The target is a STAS/SEC14 domain-containing protein from Cytophagales, and the sequence used may represent a single domain of it.

Target sequence: MNQISEIKGKSLLREKNLEVTYDPDTNILFCRWIGFQNKEKIMTSGKKILELFKQQKNCAKILNDNREVTGPWQDAAEWTAKEWFPQMEKAGLKHFAWIFSDNIFAELSAKSAQPSSDIVTTFKSFNEAVEWLNSKP

Starting minibinder, 76 residues: EYRRIRRVIREYFRRFQEARRQGDDEGVEEAIEELYEALEFLLYEYNKAKKRGDTEAARELKELIAELVDFLREHA

Predicted complex (target, then binder):
Amino acid sequence: MNQISEIKGKSLLREKNLEVTYDPDTNILFCRWIGFQNKEKIMTSGKKILELFKQQKNCAKILNDNREVTGPWQDAAEWTAKEWFPQMEKAGLKHFAWIFSDNIFAELSAKSAQPSSDIVTTFKSFNEAVEWLNSKP
Amino acid sequence: EYRRIRRVIREYFRRFQEARRQGDDEGVEEAIEELYEALEFLLYEYNKAKKRGDTEAARELKELIAELVDFLREHA
């Protein structure tokens, strides 16, 4: 059963590599990454997430679900850490729950993409990530 | 760690072969890119292991690199 497909809220983006849903009751932006990702896809999709995030006036919380990511994306790690996260933080991001992929290459890419700030917490399960985010203001 | 890496590399082999068998050109291209990116990762880690004198890590990585290169040479 795919838990991400049962998230309540408004679908904001549905592309082959990324689905974004916003739940106004919890003020969580859900980002589900799917399959093959490379630097170009990550940078393009990341910019779309930033714009969608800015459009949600009360949102400071993202659940980022990488469980379906299949490949290495190491070459996008520096941009993610040093450009994307700072832009997201400037836009109001306070809490980022990251569910890593079981794919070791994707997992290591994500570990290399961590921002210098302390906004990221990692989880192994969707339910734990959601509970943690719901505990935040 | 090397066991998890080997498992994923072999999973990429299976996905490449399945995509090719089904005539899924996009799937073949994505699988090839995943294999080359995995190779780049392994070469980077191999060079780091050699630099620090970690002969056990270098040996394990070299075997994984050889397996990946053999597959690419034979099928790509």

The site combines target loop residues, including Phe36, Thr70, Gly71, Pro72, Asp102 and Asn103, with helical residues, including Asp75, Ile104, Phe105, Glu107 and Leu108. The binder faces it with its first two helices. All structures and effects on binding described here are computed, not measured.

The first candidate carries Glu34Val in binder helix 2, where the glutamate lies against target Phe36 and Gly71 and hydrogen-bonds to Thr70. It is predicted to bind far more weakly than the starting design and is dropped. No reliable bound arrangement emerges; in this background, losing the hydrogen bond may be more than the interface can absorb.

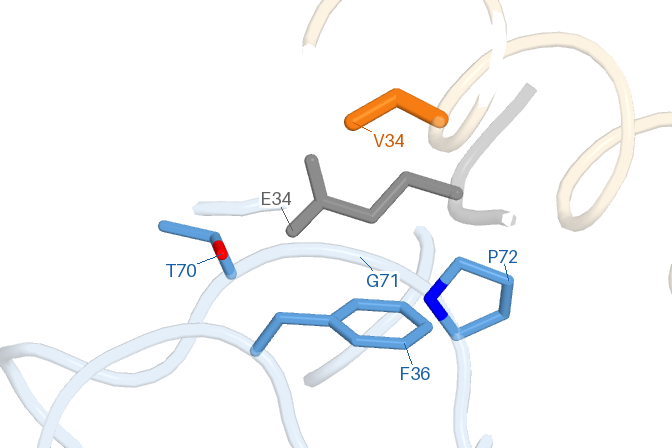
Glu34Val, with the old side chain in gray, the new one in orange, and target Phe36, Thr70, Gly71 and Pro72 in blue. Each close-up shows one of several predicted models, with close polar atoms joined by dashes; some don't hold up in repeat predictions, and the text doesn't count them.

Ile5Asn, in helix 1, replaces a side chain resting on target Ile104 and Phe105. Should it be adopted, the target is expected to be held much more weakly, so the isoleucine stays. The binder cannot be placed with confidence, plausibly because a polar amide covers these hydrophobic residues poorly.

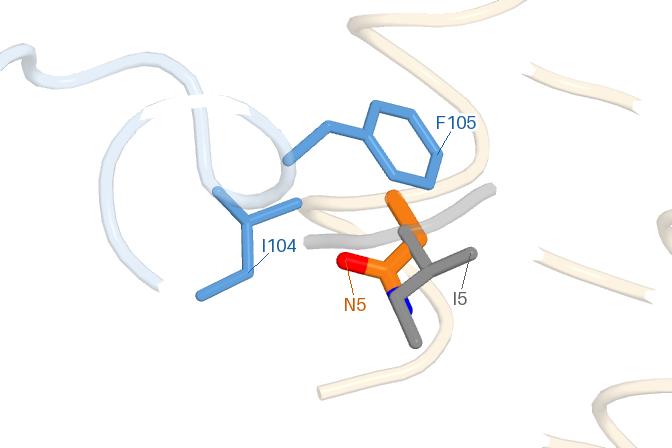
Ile5Asn beside target Ile104 and Phe105.

Tyr12Gln and Glu33Val come together. Binder Tyr12 touches target Thr70 and Phe105 and hydrogen-bonds to Asn103 and the Thr70 backbone; binder Glu33 touches target Phe36 and hydrogen-bonds to Asn38. Placed in the starting design, the pair shifts predicted binding very unfavorably and is discarded. The complex becomes uncertain, and either set of contacts could be responsible.

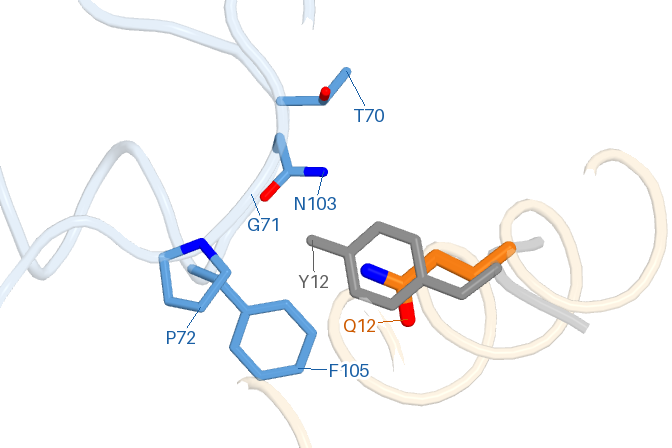
Tyr12Gln near target Thr70, Asn103 and Phe105.

Ala38Thr enlarges a helix 2 residue that touches target Phe105. It seems to help modelled binding and is carried forward. Threonine keeps that contact, perhaps filling the space better. Binder Glu30 gains a salt bridge to target Lys41, and binder Tyr12 switches its backbone partner from target Thr70 to Gly71. Binder Val8 and Arg15 lose touch with target Asn103 and Thr70, respectively.

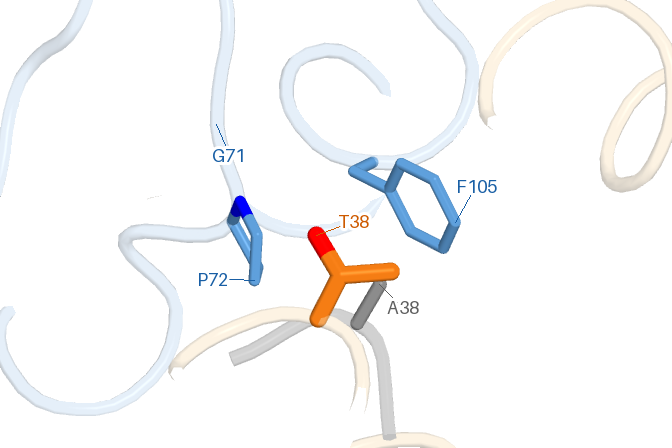
Ala38Thr beside target Gly71, Pro72 and Phe105.

Arg4Leu and Glu26Ile replace two charged residues. Binder Arg4 lies on target Ile104, hydrogen-bonds to the Asp102 backbone and forms a salt bridge with Glu107; binder Glu26 pairs with target Lys16. By prediction, this variant probably binds far worse, and it is set aside. No dependable complex results, perhaps because nonpolar side chains can sustain neither salt bridge.

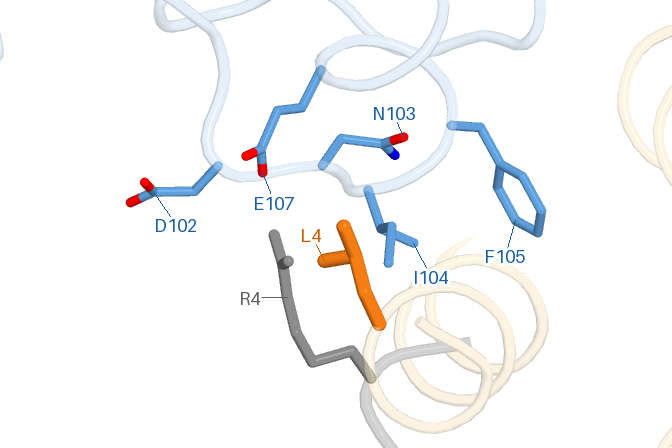
Arg4Leu, laid onto the earlier design's pose, near target Asp102, Ile104 and Glu107.

The next candidate combines Arg4Leu with Glu34Met, replacing the arginine that engages target Asp102, Ile104 and Glu107 and the glutamate that engages target Phe36 and Thr70. It is predicted to bind far more weakly than the best design so far and is rejected. Its placement is unresolved. Lost hydrogen bonds are a possible cause, but the edits cannot be separated.

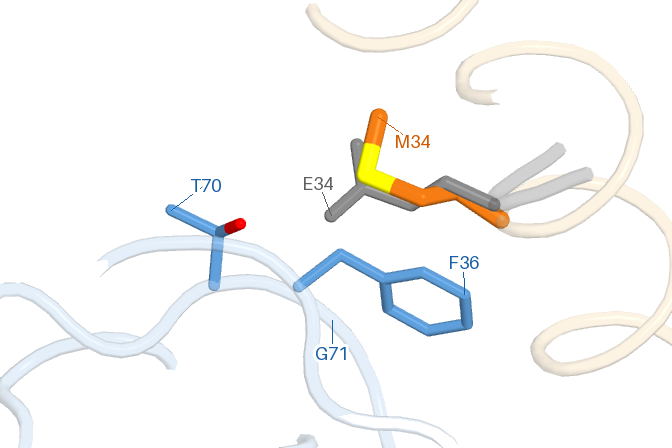
Glu34Met beside target Phe36, Thr70 and Gly71.

Arg4Glu reverses the charge facing target Asp102, Ile104 and Glu107. Were it adopted, the target would be held more weakly according to the prediction, so arginine remains. The glutamate makes no lasting contact, although binder Phe41 gains one with target Leu108. An acid presumably suits this acidic patch poorly.

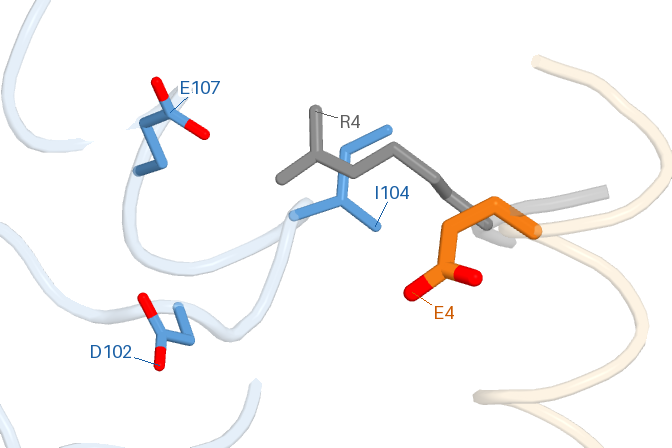
Arg4Glu near target Asp102, Ile104 and Glu107.

Ile5Met changes the branched side chain lying on target Ile104 and Phe105. Placed in the best design so far, it shifts computed binding very favorably and is kept alongside Thr38. Methionine touches the same two residues, while binder Val8 and Phe41 regain target Asn103 and Leu108, respectively. A flexible chain that stays hydrophobic may let both helices settle more snugly.

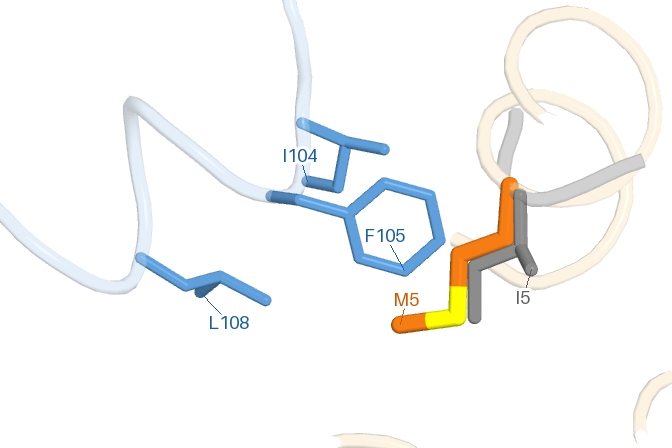
Ile5Met beside target Ile104, Phe105 and Leu108.

Arg4His puts a ring in place of the side chain spanning target Asp102, Ile104 and Glu107. It appears to hurt predicted binding and is not retained. Histidine only grazes Ile104, probably lacking arginine's reach and dependable charge. Binder Thr38 gains contact with target Pro72, but binder Val8 and Tyr12 stop packing against target Asn103 and Thr70, respectively.

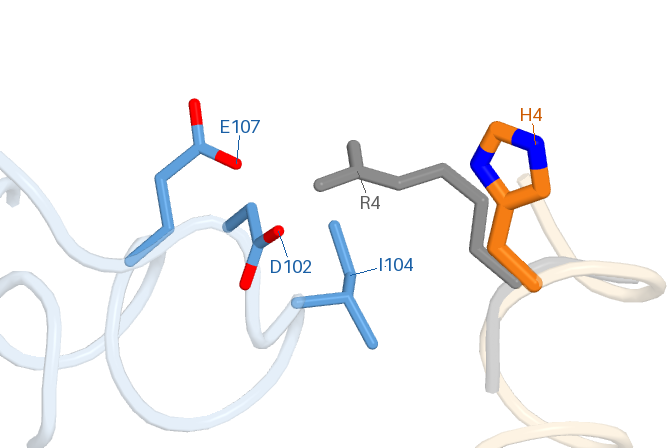
Arg4His near target Asp102, Ile104 and Glu107.

Glu34Val and Glu37Ala remove two acids from helix 2, both now touching target Phe36. The first also hydrogen-bonds to target Thr70 and the Gly71 backbone, and the second sits near Asp75. As modelled, this variant probably binds better, and both edits are carried forward. Both new residues rest on Phe36. Binder Val8 and Glu30 lose target Asn103 and Lys41, respectively, and binder Glu40 approaches target Asp75. Relief of repulsion at position 37 may contribute. Since Glu34Val alone fared badly in the starting design, its effect apparently depends on Ala37, the intervening edits, or both.

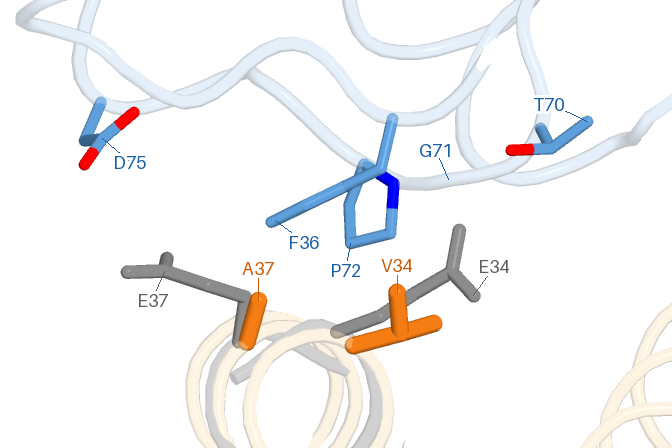
Glu34Val and Glu37Ala near target Phe36, Thr70, Gly71 and Asp75.

Thr38Ile puts a larger, nonpolar residue where threonine meets target Phe105. This candidate is predicted to bind more weakly than the best design so far, and threonine stays. Isoleucine keeps Phe105 and, like binder Ala37, reaches target Pro72, while binder Val8 regains target Asn103. However, binder Tyr12 loses target Asn103 and Phe105, and binder Glu33 loses its bond to target Asn38. The extra bulk may displace these partners.

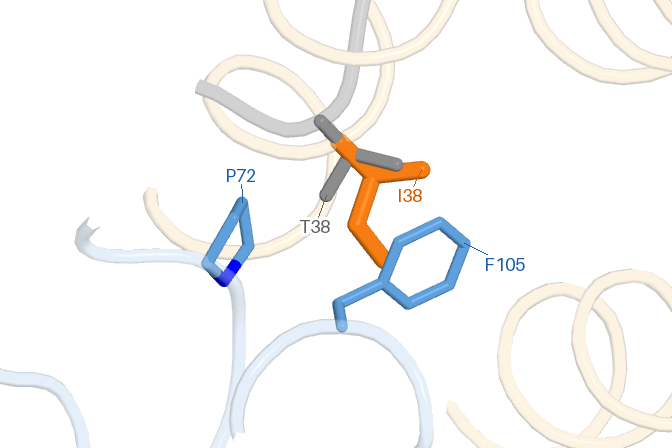
Thr38Ile beside target Pro72 and Phe105.

Val8Thr introduces a hydroxyl at a helix 1 position touching target Phe105. Should it be adopted, the target is expected to be held about equally tightly, so valine remains. Threonine preserves the contact, probably because the two side chains are so similar in shape.

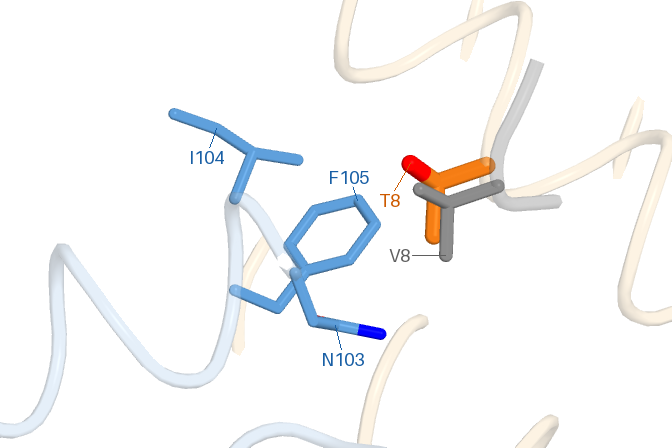
Val8Thr beside target Asn103, Ile104 and Phe105.

Val8Thr is next paired with Glu40Lys; the valine touches target Phe105, and the glutamate lies near the like-charged target Asp75. Together they leave predicted binding about where it was, and neither is kept. Threonine retains Phe105 and lysine forms a salt bridge with Asp75. The contacts do not explain why this charge pairing brings no gain.

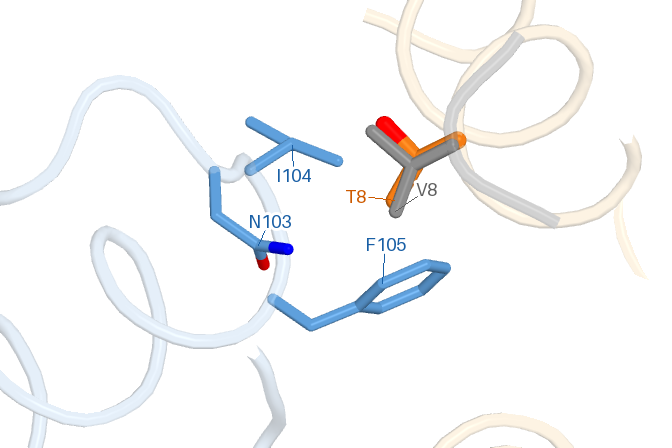
Val8Thr near target Asn103, Ile104 and Phe105.

Val34Phe and Thr38Ile enlarge the residues touching target Phe36 and Phe105, respectively. The pair seems to hurt modelled binding severely and is discarded. Both contacts persist, phenylalanine adds target Thr70, and binder Ala37 reaches target Pro72, but binder Tyr12 loses both hydrogen bonds and its contact with target Phe105. The decline exceeds that of Thr38Ile alone, suggesting that phenylalanine adds crowding.

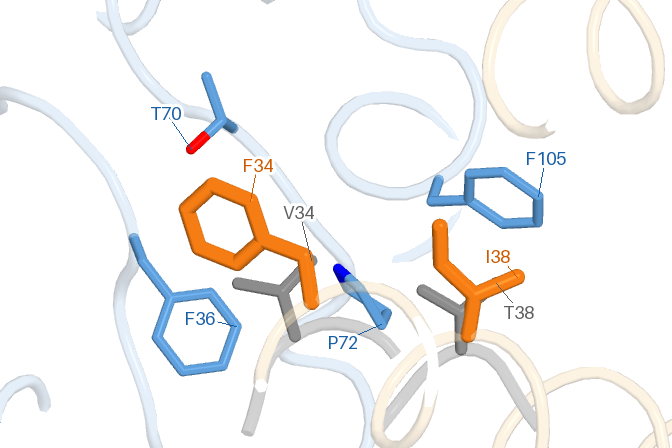
Val34Phe and Thr38Ile near target Phe36, Thr70, Pro72 and Phe105.

Thr55Arg alters a helix 3 residue with no persistent target contact. By computation, the variant probably binds about equally, and it is not retained. Arginine also finds no steady partner, consistent with a position outside the interface.

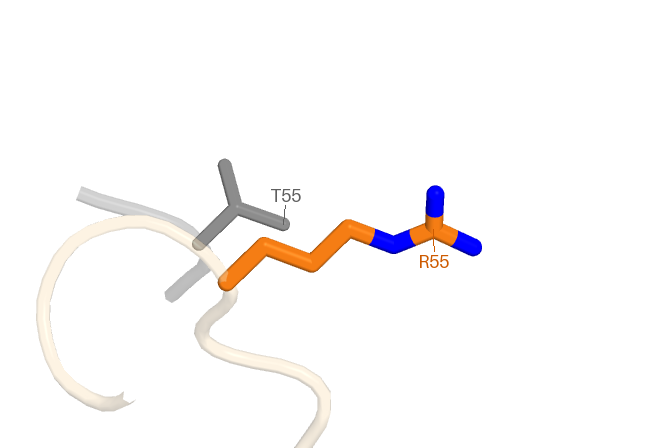
Thr55Arg, with no target residue close enough to be drawn.

Another candidate joins Val8Thr, at the contact with target Phe105, to Glu45Ala, at a helix 2 position without a stable target partner. It is predicted to bind about as strongly as the best design so far, which stands. Threonine again meets Phe105, as binder Leu42 now does, and alanine stays unengaged, so the interface seems little changed.

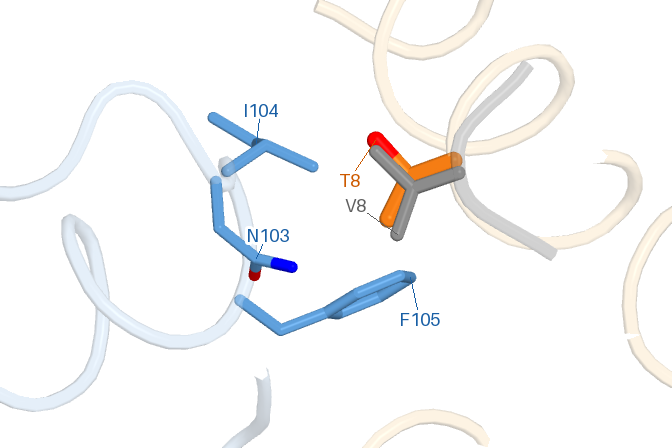
Val8Thr alongside target Asn103, Ile104 and Phe105.

The best design overall carries Ile5Met, Glu34Val, Glu37Ala and Ala38Thr. Its interface is confidently modelled, and it is predicted to bind far better than the start.

Final sequence: EYRRMRRVIREYFRRFQEARRQGDDEGVEEAIEVLYATLEFLLYEYNKAKKRGDTEAARELKELIAELVDFLREHA

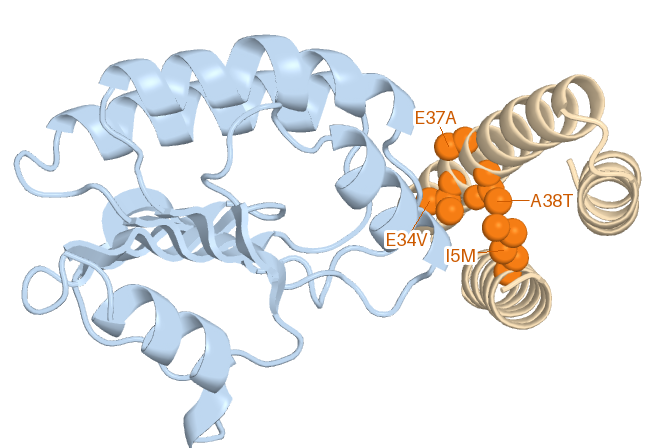
The final complex, with the target in pale blue, the binder in pale orange and side chains that differ from the start as orange spheres.

The predictions favor a binder that covers target Phe105 and Phe36 while preserving the polar contacts around them. Binder Met5, Val8, Ile9, Tyr12, Thr38 and Phe41 surround Phe105, with flexible, hydrophobic methionine preferred at position 5, modestly sized threonine at 38, and valine or threonine acceptable at 8. Against Phe36, the compact nonpolar pair Val34 and Ala37 is favored, alongside binder Glu30 and Glu33. Binder position 4 is best served by long, positive arginine, and the hydrogen bonds of binder Tyr12 appear worth protecting, although that residue is never edited alone. The predictions argue against asparagine at position 5, shorter or acidic residues at 4, and added bulk at 38, especially with an aromatic residue at 34.